Interviewer: The target is an ASCH domain-containing protein from Eubacteriales: MKKTVLSVSKEVFRARAAGERDREMWRVYLADHRGRVGSLYSARAVMPGDEVEVDLAERDGRLLPCLVWD

The starting binder is a nanobody, numbered sequentially along its chain: DVQLVESGGGLVQPGGSLRLSCAYSGSTSRIEFVDWYRQAPGKERELVAGINLQSTNYADSTNYADSVKGRFTISRDSAKNTVYLQMNSLKPEDTAVYYCNAVQVVNDDYYQYWGQGTQVTVSS

Backbone model:
Amino acid sequence: MKKTVLSVSKEVFRARAAGERDREMWRVYLADHRGRVGSLYSARAVMPGDEVEVDLAERDGRLLPCLVWD
Amino acid sequence: DVQLVESGGGLVQPGGSLRLSCAYSGSTSRIEFVDWYRQAPGKERELVAGINLQSTNYADSTNYADSVKGRFTISRDSAKNTVYLQMNSLKPEDTAVYYCNAVQVVNDDYYQYWGQGTQVTVSS
């Protein structure tokens, strides 16, 4: 499903154990059809106004929403 | 539900080369970061090289520890679900167990997976 990015927050996940690195991710804010706002993490930088694809990905037998890229 | 298997380690003389492989399998959708770490006896695990599989700019997709820059190259073959570490100009101080780490990003969370490691020994 195509969605327009409302806003983006760059987040740094700080290392929690010795020897691990910090990682940069983007929290991407999106609206549903009713204008309710949710967020998804992205390993790829995006900007407000960009069009992104949302789909389901399996983890541990559960389907969870995620950003997908082609 | 994601398994990582490292391979390609071994014994090599100083100045030699090795290529490590990290093959990931299982529920591998949304594996978005893969890093190589190493741990020498009596030392803490340290980052060697990392790759962001979702970055569209190669210069922003890879990073290296200063001690390996210019000698080691991380790369990927997405068709084989494999990440490589090409290690050139090896030195005795590169001797360590090398570990692959993968990060899966789904929804608003992330999950880490580790391989069992592969031994690299650089000795005369």

Designer: All structures and binding effects here are computed predictions, not experimental findings.

Interviewer: Could D35Y+Q54K+Y111R boost the binder's affinity for the target?

Designer: No, it is predicted to reduce binding. The binder's D35, in CDR1, starts with salt bridges to target R21 and R23, while its Q54 and Y111 rest on target R44 and R59. The variant has no reliable pose. Removing an acid and adding positive charges near arginines could both hurt.

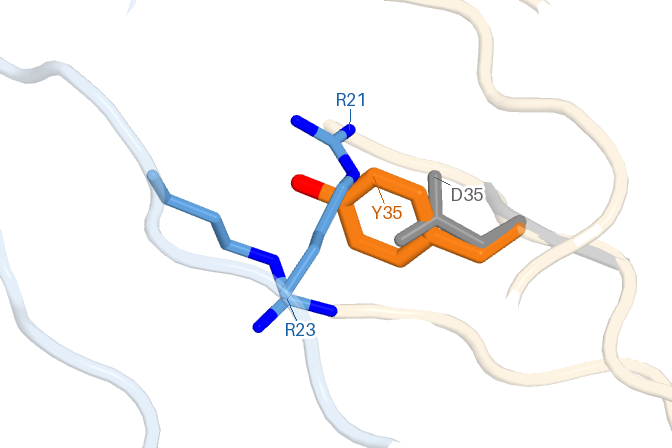
Binder change D35Y is overlaid on the earlier pose, with the old side chain gray, the new one orange, and target R21 and R23 blue. Here and below, any dashes link polar atoms that lie close in one sampled model; the description keeps to bonds found in a majority of the models.

Interviewer: Would you expect D35M+Y111F+Y113I to bind less well than the starting design?

Designer: Yes, weaker binding is expected, and the binder's position becomes uncertain. Methionine cannot replace the salt bridges of D35, though both CDR3 tyrosines near target R59 change too, so the cause is not isolated.

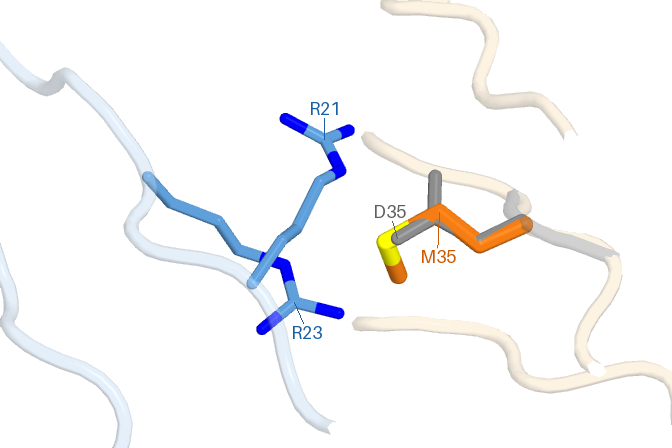
Binder change D35M is overlaid on the earlier pose beside target R21 and R23.

Interviewer: Would R30P+G50H+N52T bind better or worse?

Designer: Worse, by prediction, with no dependable placement. Binder R30 lies against target A57, C66 and V68, and proline may lose that contact or distort CDR1. In CDR2, histidine could crowd target R21, which glycine only grazes. Binder N52 has no consistent partner to lose.

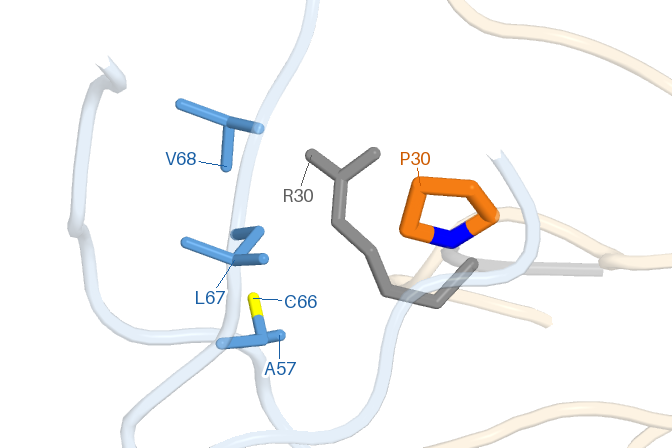
Binder change R30P is overlaid on the earlier pose near target A57, C66 and V68.

Interviewer: How does E32L affect the favourability of binding?

Designer: Predicted favourability goes down. Binder E32, in CDR1, sits against target A43, which would seem a reasonable neighbour for leucine, yet no clear pose emerges. The contacts do not explain this result.

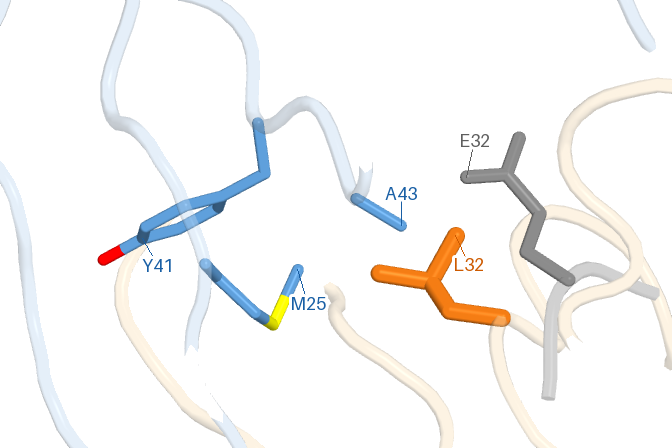
Binder change E32L is shown with target M25, Y41 and A43.

Interviewer: If the binder carried S29W+T56M+Y113F, would binding get stronger?

Designer: No, it is predicted to weaken, leaving the starting design in place. Binder S29 and T56 make no regular contact, and its Y113 only brushes target R59. The added bulk may fit poorly, but without a trustworthy pose that is conjecture.

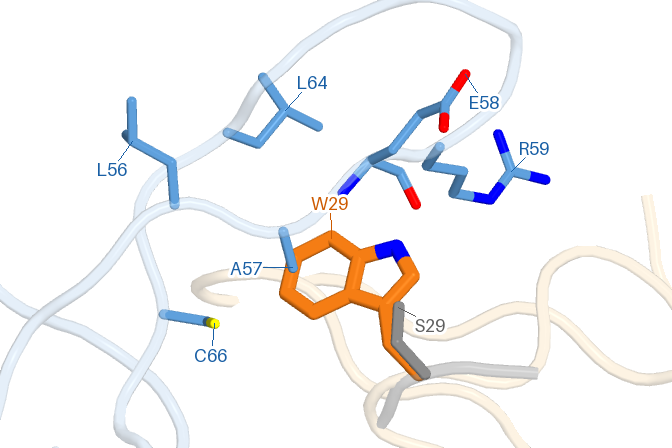
Binder change S29W is overlaid on the earlier pose near target A57, E58 and C66.

Interviewer: Could V103F boost affinity?

Designer: Yes, it is predicted to boost binding. In CDR3, valine hardly reaches target R23, whereas phenylalanine lies against both R23 and M25. The larger ring plausibly fills space along those long side chains. Binder F33 gives up target M25, while binder D1 and S27 gain hydrogen bonds to target D60. V103F is carried forward.

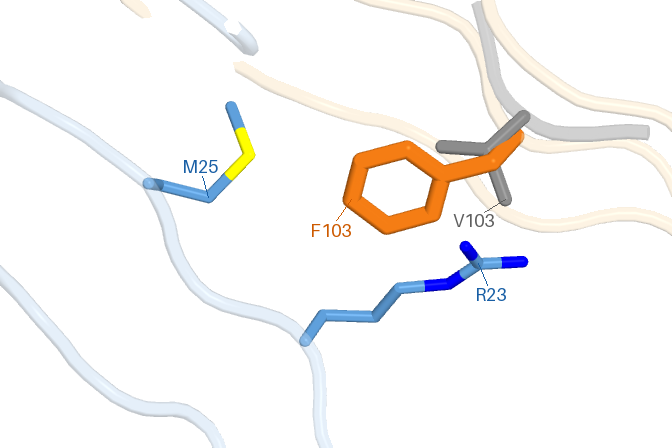
Binder change V103F is shown with target R23 and M25.

Interviewer: Would you expect Q104D to bind less well than the best design so far?

Designer: No, comparable binding is expected, so it is not kept. A CDR3 hydrogen bond to target R59 becomes a salt bridge, but binder S27 loses its packing against that arginine, perhaps offsetting any gain.

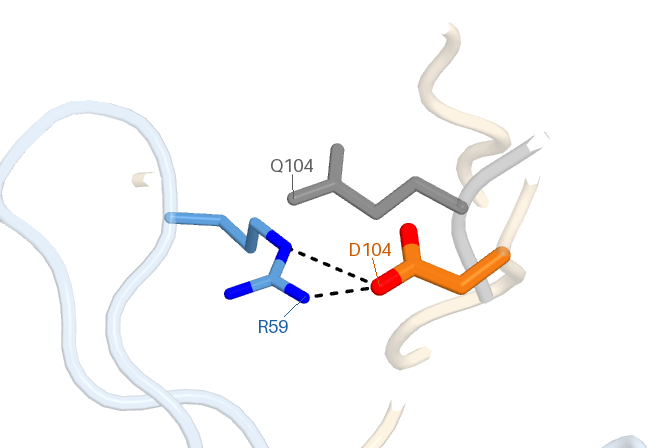
Binder change Q104D is shown with target R59.

Interviewer: Would S55Y+V105I+Y110F bind better or worse?

Designer: Neither; predicted binding is about the same. Binder Y55 settles against target R44 and hydrogen bonds to the A45 backbone. In CDR3, I105 loses target Y41, while F110 adds target M25. Binder S27 and S29 lose hydrogen bonds, so gains and losses may cancel. None of these changes is kept.

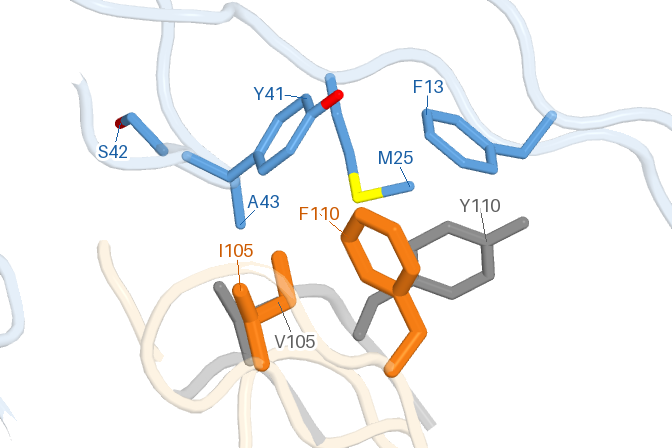
Binder changes V105I+Y110F are shown with target F13, M25 and Y41.

Interviewer: What does F33I do to the favourability of binding?

Designer: It goes down in the prediction, and the pose becomes unreliable. Binder F33, in CDR1, rests on target R23 and A43. A shorter, branched side chain probably cannot reproduce the flat face that a ring offers arginine.

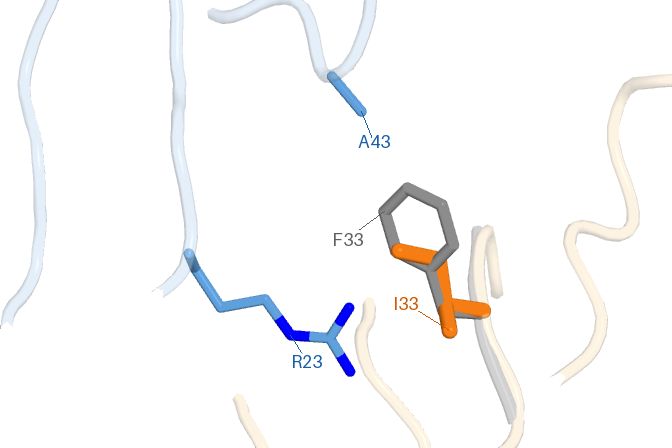
Binder change F33I is overlaid on the earlier pose beside target R23 and A43.

Interviewer: With S27D+D35V+S55Y, would binding get stronger?

Designer: No, it is predicted to weaken greatly, with no settled pose. Valine cannot pair with target R21 and R23, and S27D puts an acid where serine hydrogen bonds to the acidic target D60. Either could hurt, while S55Y has already appeared in a tolerated combination.

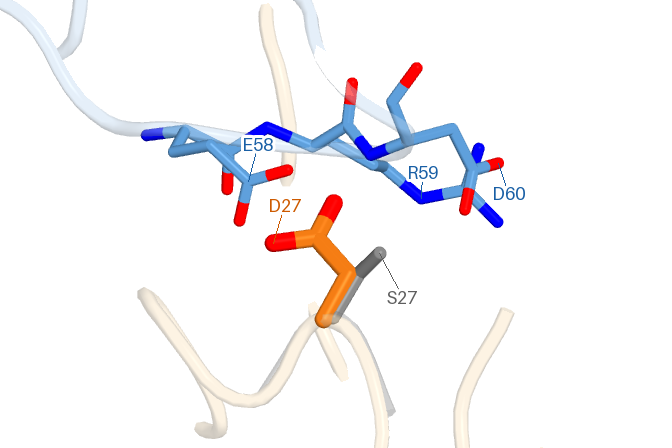
Binder change S27D is overlaid on the earlier pose near target E58, R59 and D60.

Interviewer: Could D35Q alone boost affinity?

Designer: No, predicted binding falls sharply, and the binder cannot be placed reliably. This trial isolates binder position 35. Glutamine is polar but longer and uncharged, which suggests that target R21 and R23 need a compact, negatively charged partner.

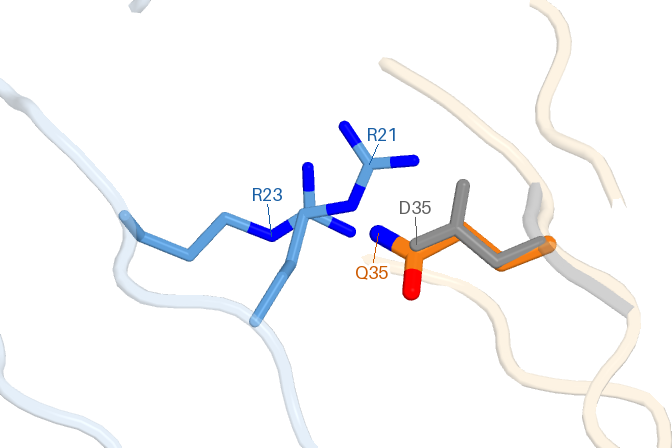
Binder change D35Q is overlaid on the earlier pose beside target R21 and R23.

Interviewer: Would you anticipate weaker binding from E32Q+F103V+Y111K?

Designer: Yes, far weaker binding is predicted, without a clear pose. The binder loses the ring that covers target R23 and M25, neutralises an acid beside target A43, and puts lysine near target R59. Undoing V103F probably contributes, and charge repulsion may add to it.

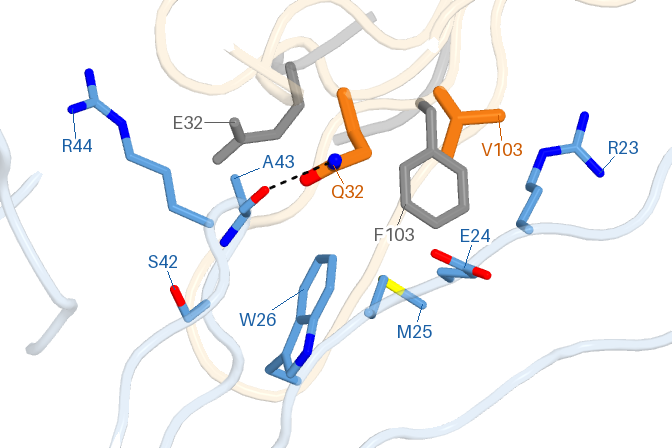
Binder changes E32Q+F103V are shown with target R23, M25 and A43.

Interviewer: Would E32V+N107F+Y111D bind better or worse than the best design so far?

Designer: About the same, as modelled, so it is set aside. Binder V32 still touches target A43, and binder D111 forms a salt bridge with target R59. Binder F107 lies against target L40, L64 and P65, but the asparagine's backbone hydrogen bonds with target Y41 and P65 disappear, possibly balancing the gains.

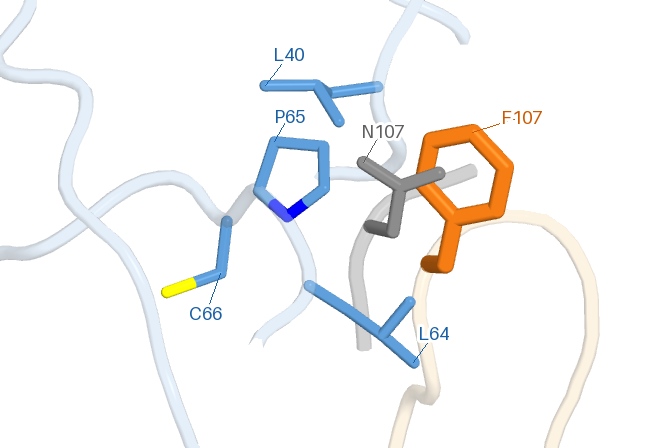
Binder change N107F is shown with target L40, L64 and P65.

Interviewer: How is the favourability of binding affected by Q104M+N107D+D108R?

Designer: Predicted favourability goes up greatly, and all three CDR3 changes are carried forward. The pose shifts. Binder position 104 trades its hydrogen bond to target R59 for packing along R59 and D60. Binder D107 gives up the backbone pairing, and binder R108 leans on target Y41, despite the like charge of target R27 nearby. Flexible methionine may suit the new fit, but these contacts do not readily explain so large a gain, and no single change can take the credit.

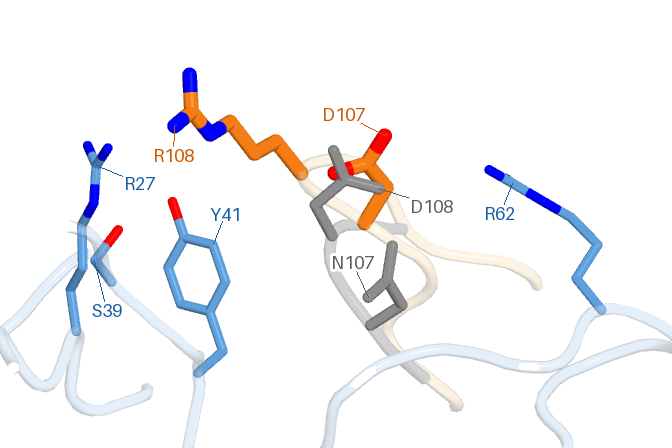
Binder changes N107D+D108R are shown with target R27, Y41 and R62, with the old binder overlaid on the new pose.

Interviewer: If the binder carried S29L+R30L+E32L, would binding get stronger?

Designer: Yes, it is predicted to strengthen, and these CDR1 changes are kept. Where serine only skims target E58, L29 reaches target A57 and C66. Binder L30 stays against target A57 and R59 without arginine's like charge. Binder L32 keeps contact with target M25 and A43 but loses a salt bridge to R59. More hydrophobic contact and less repulsion may outweigh that loss. Since E32L alone fares worse in the starting design, either its effect depends on context or its partners compensate.

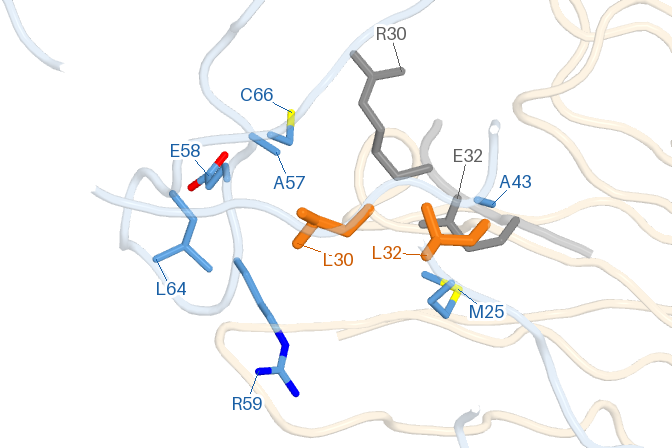
Binder changes R30L+E32L are shown with target M25, A43, A57 and R59.

Interviewer: Could S27R+Y111E+Y113P boost affinity?

Designer: No, it is predicted to reduce binding greatly, despite new salt bridges from binder R27 to target D60 and binder E111 to target R59. The new arginine also sits near that positive R59 and loses serine's hydrogen bond to the target E58 backbone. Proline removes tyrosine's hydrogen bond to target R59 and may distort CDR3.

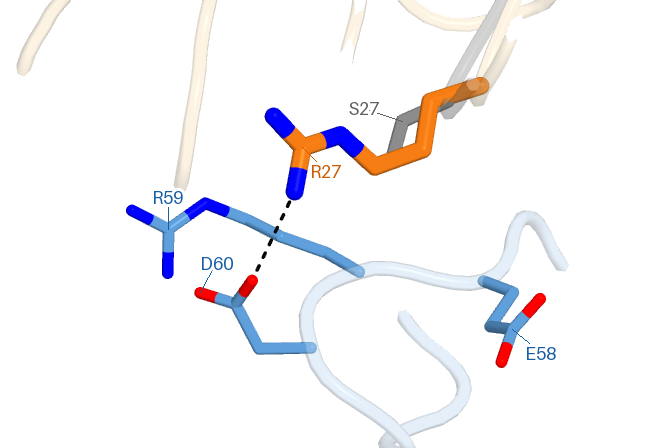
Binder change S27R is shown with target E58, R59 and D60.

Interviewer: Would you expect L32I+Y110F+Q112Y to bind less well?

Designer: No, similar binding is expected, and the changes are not kept. Binder Y112 trades a hydrogen bond with target E20 for bonds to R23 and the R21 backbone. Binder I32 loses target A43, and binder F110, lacking the hydroxyl, loses a hydrogen bond to the target R14 backbone. The exchanges appear to even out.

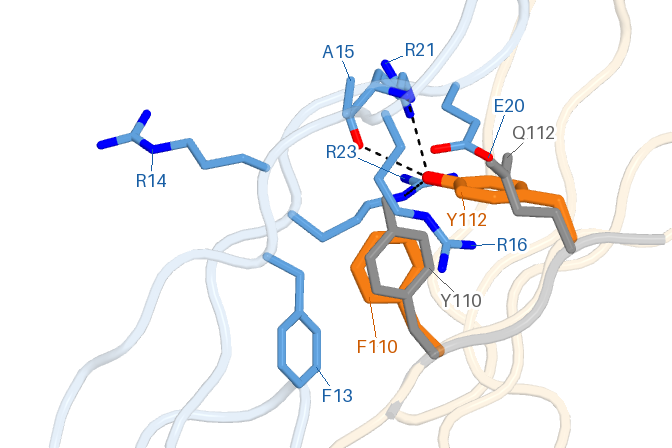
Binder changes Y110F+Q112Y are shown with target F13, R14, R16, E20, R21 and R23.

Interviewer: Would L30F+D35R+Y111L bind better or worse?

Designer: Far worse, by prediction, with no credible pose. D35R puts a positive charge where the acid pairs with target R21 and R23. That is the likeliest cause, although the two changes near target R59 may contribute.

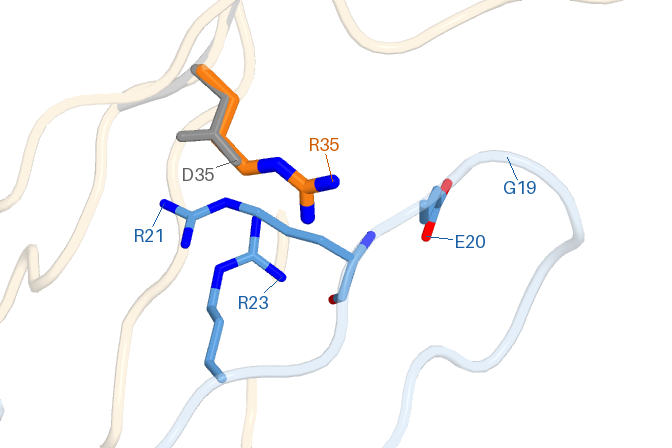
Binder change D35R is overlaid on the earlier pose near target E20, R21 and R23.

Interviewer: Which design is best overall?

Designer: The one carrying S29L+R30L+E32L+V103F+Q104M+N107D+D108R, which has a confidently modelled interface and is predicted to bind far better than the start: DVQLVESGGGLVQPGGSLRLSCAYSGSTLLILFVDWYRQAPGKERELVAGINLQSTNYADSTNYADSVKGRFTISRDSAKNTVYLQMNSLKPEDTAVYYCNAFMVVDRDYYQYWGQGTQVTVSS

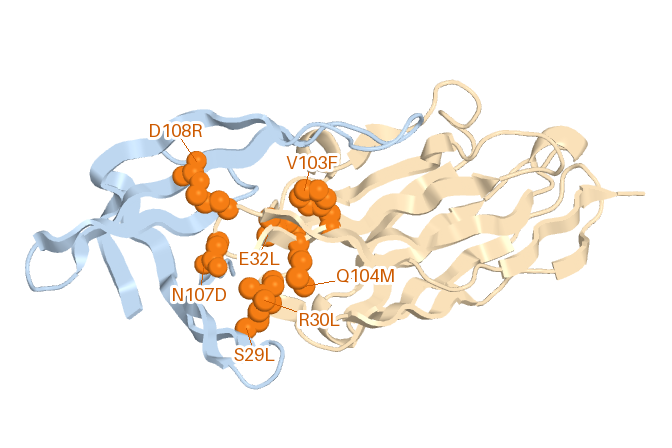
The final complex shows the target pale blue, the binder pale orange, and side chains that differ from the start as orange spheres.

Interviewer: What does this target want from a binder?

Designer: The predictions favour aspartate at binder position 35, paired with target R21 and R23, and aromatic rings at binder positions 33 and 103 against that same R23. They favour the binder's leucines at 29, 30 and 32 as a group, covering target A57, C66, R59, M25 and A43. In CDR3, they favour M104, D107 and R108 together, with the methionine along target R59. Binder S27 and Y113 add hydrogen bonds around target E58 and R59, while binder V105 and Y110 cover target F13.

They argue against replacing binder D35 or shrinking either ring. Less certainly, because those changes come in combinations, they disfavour proline at binder position 30 or 113 and new positive charges near target R59. An extra salt bridge to that arginine is not enough by itself to improve predicted binding.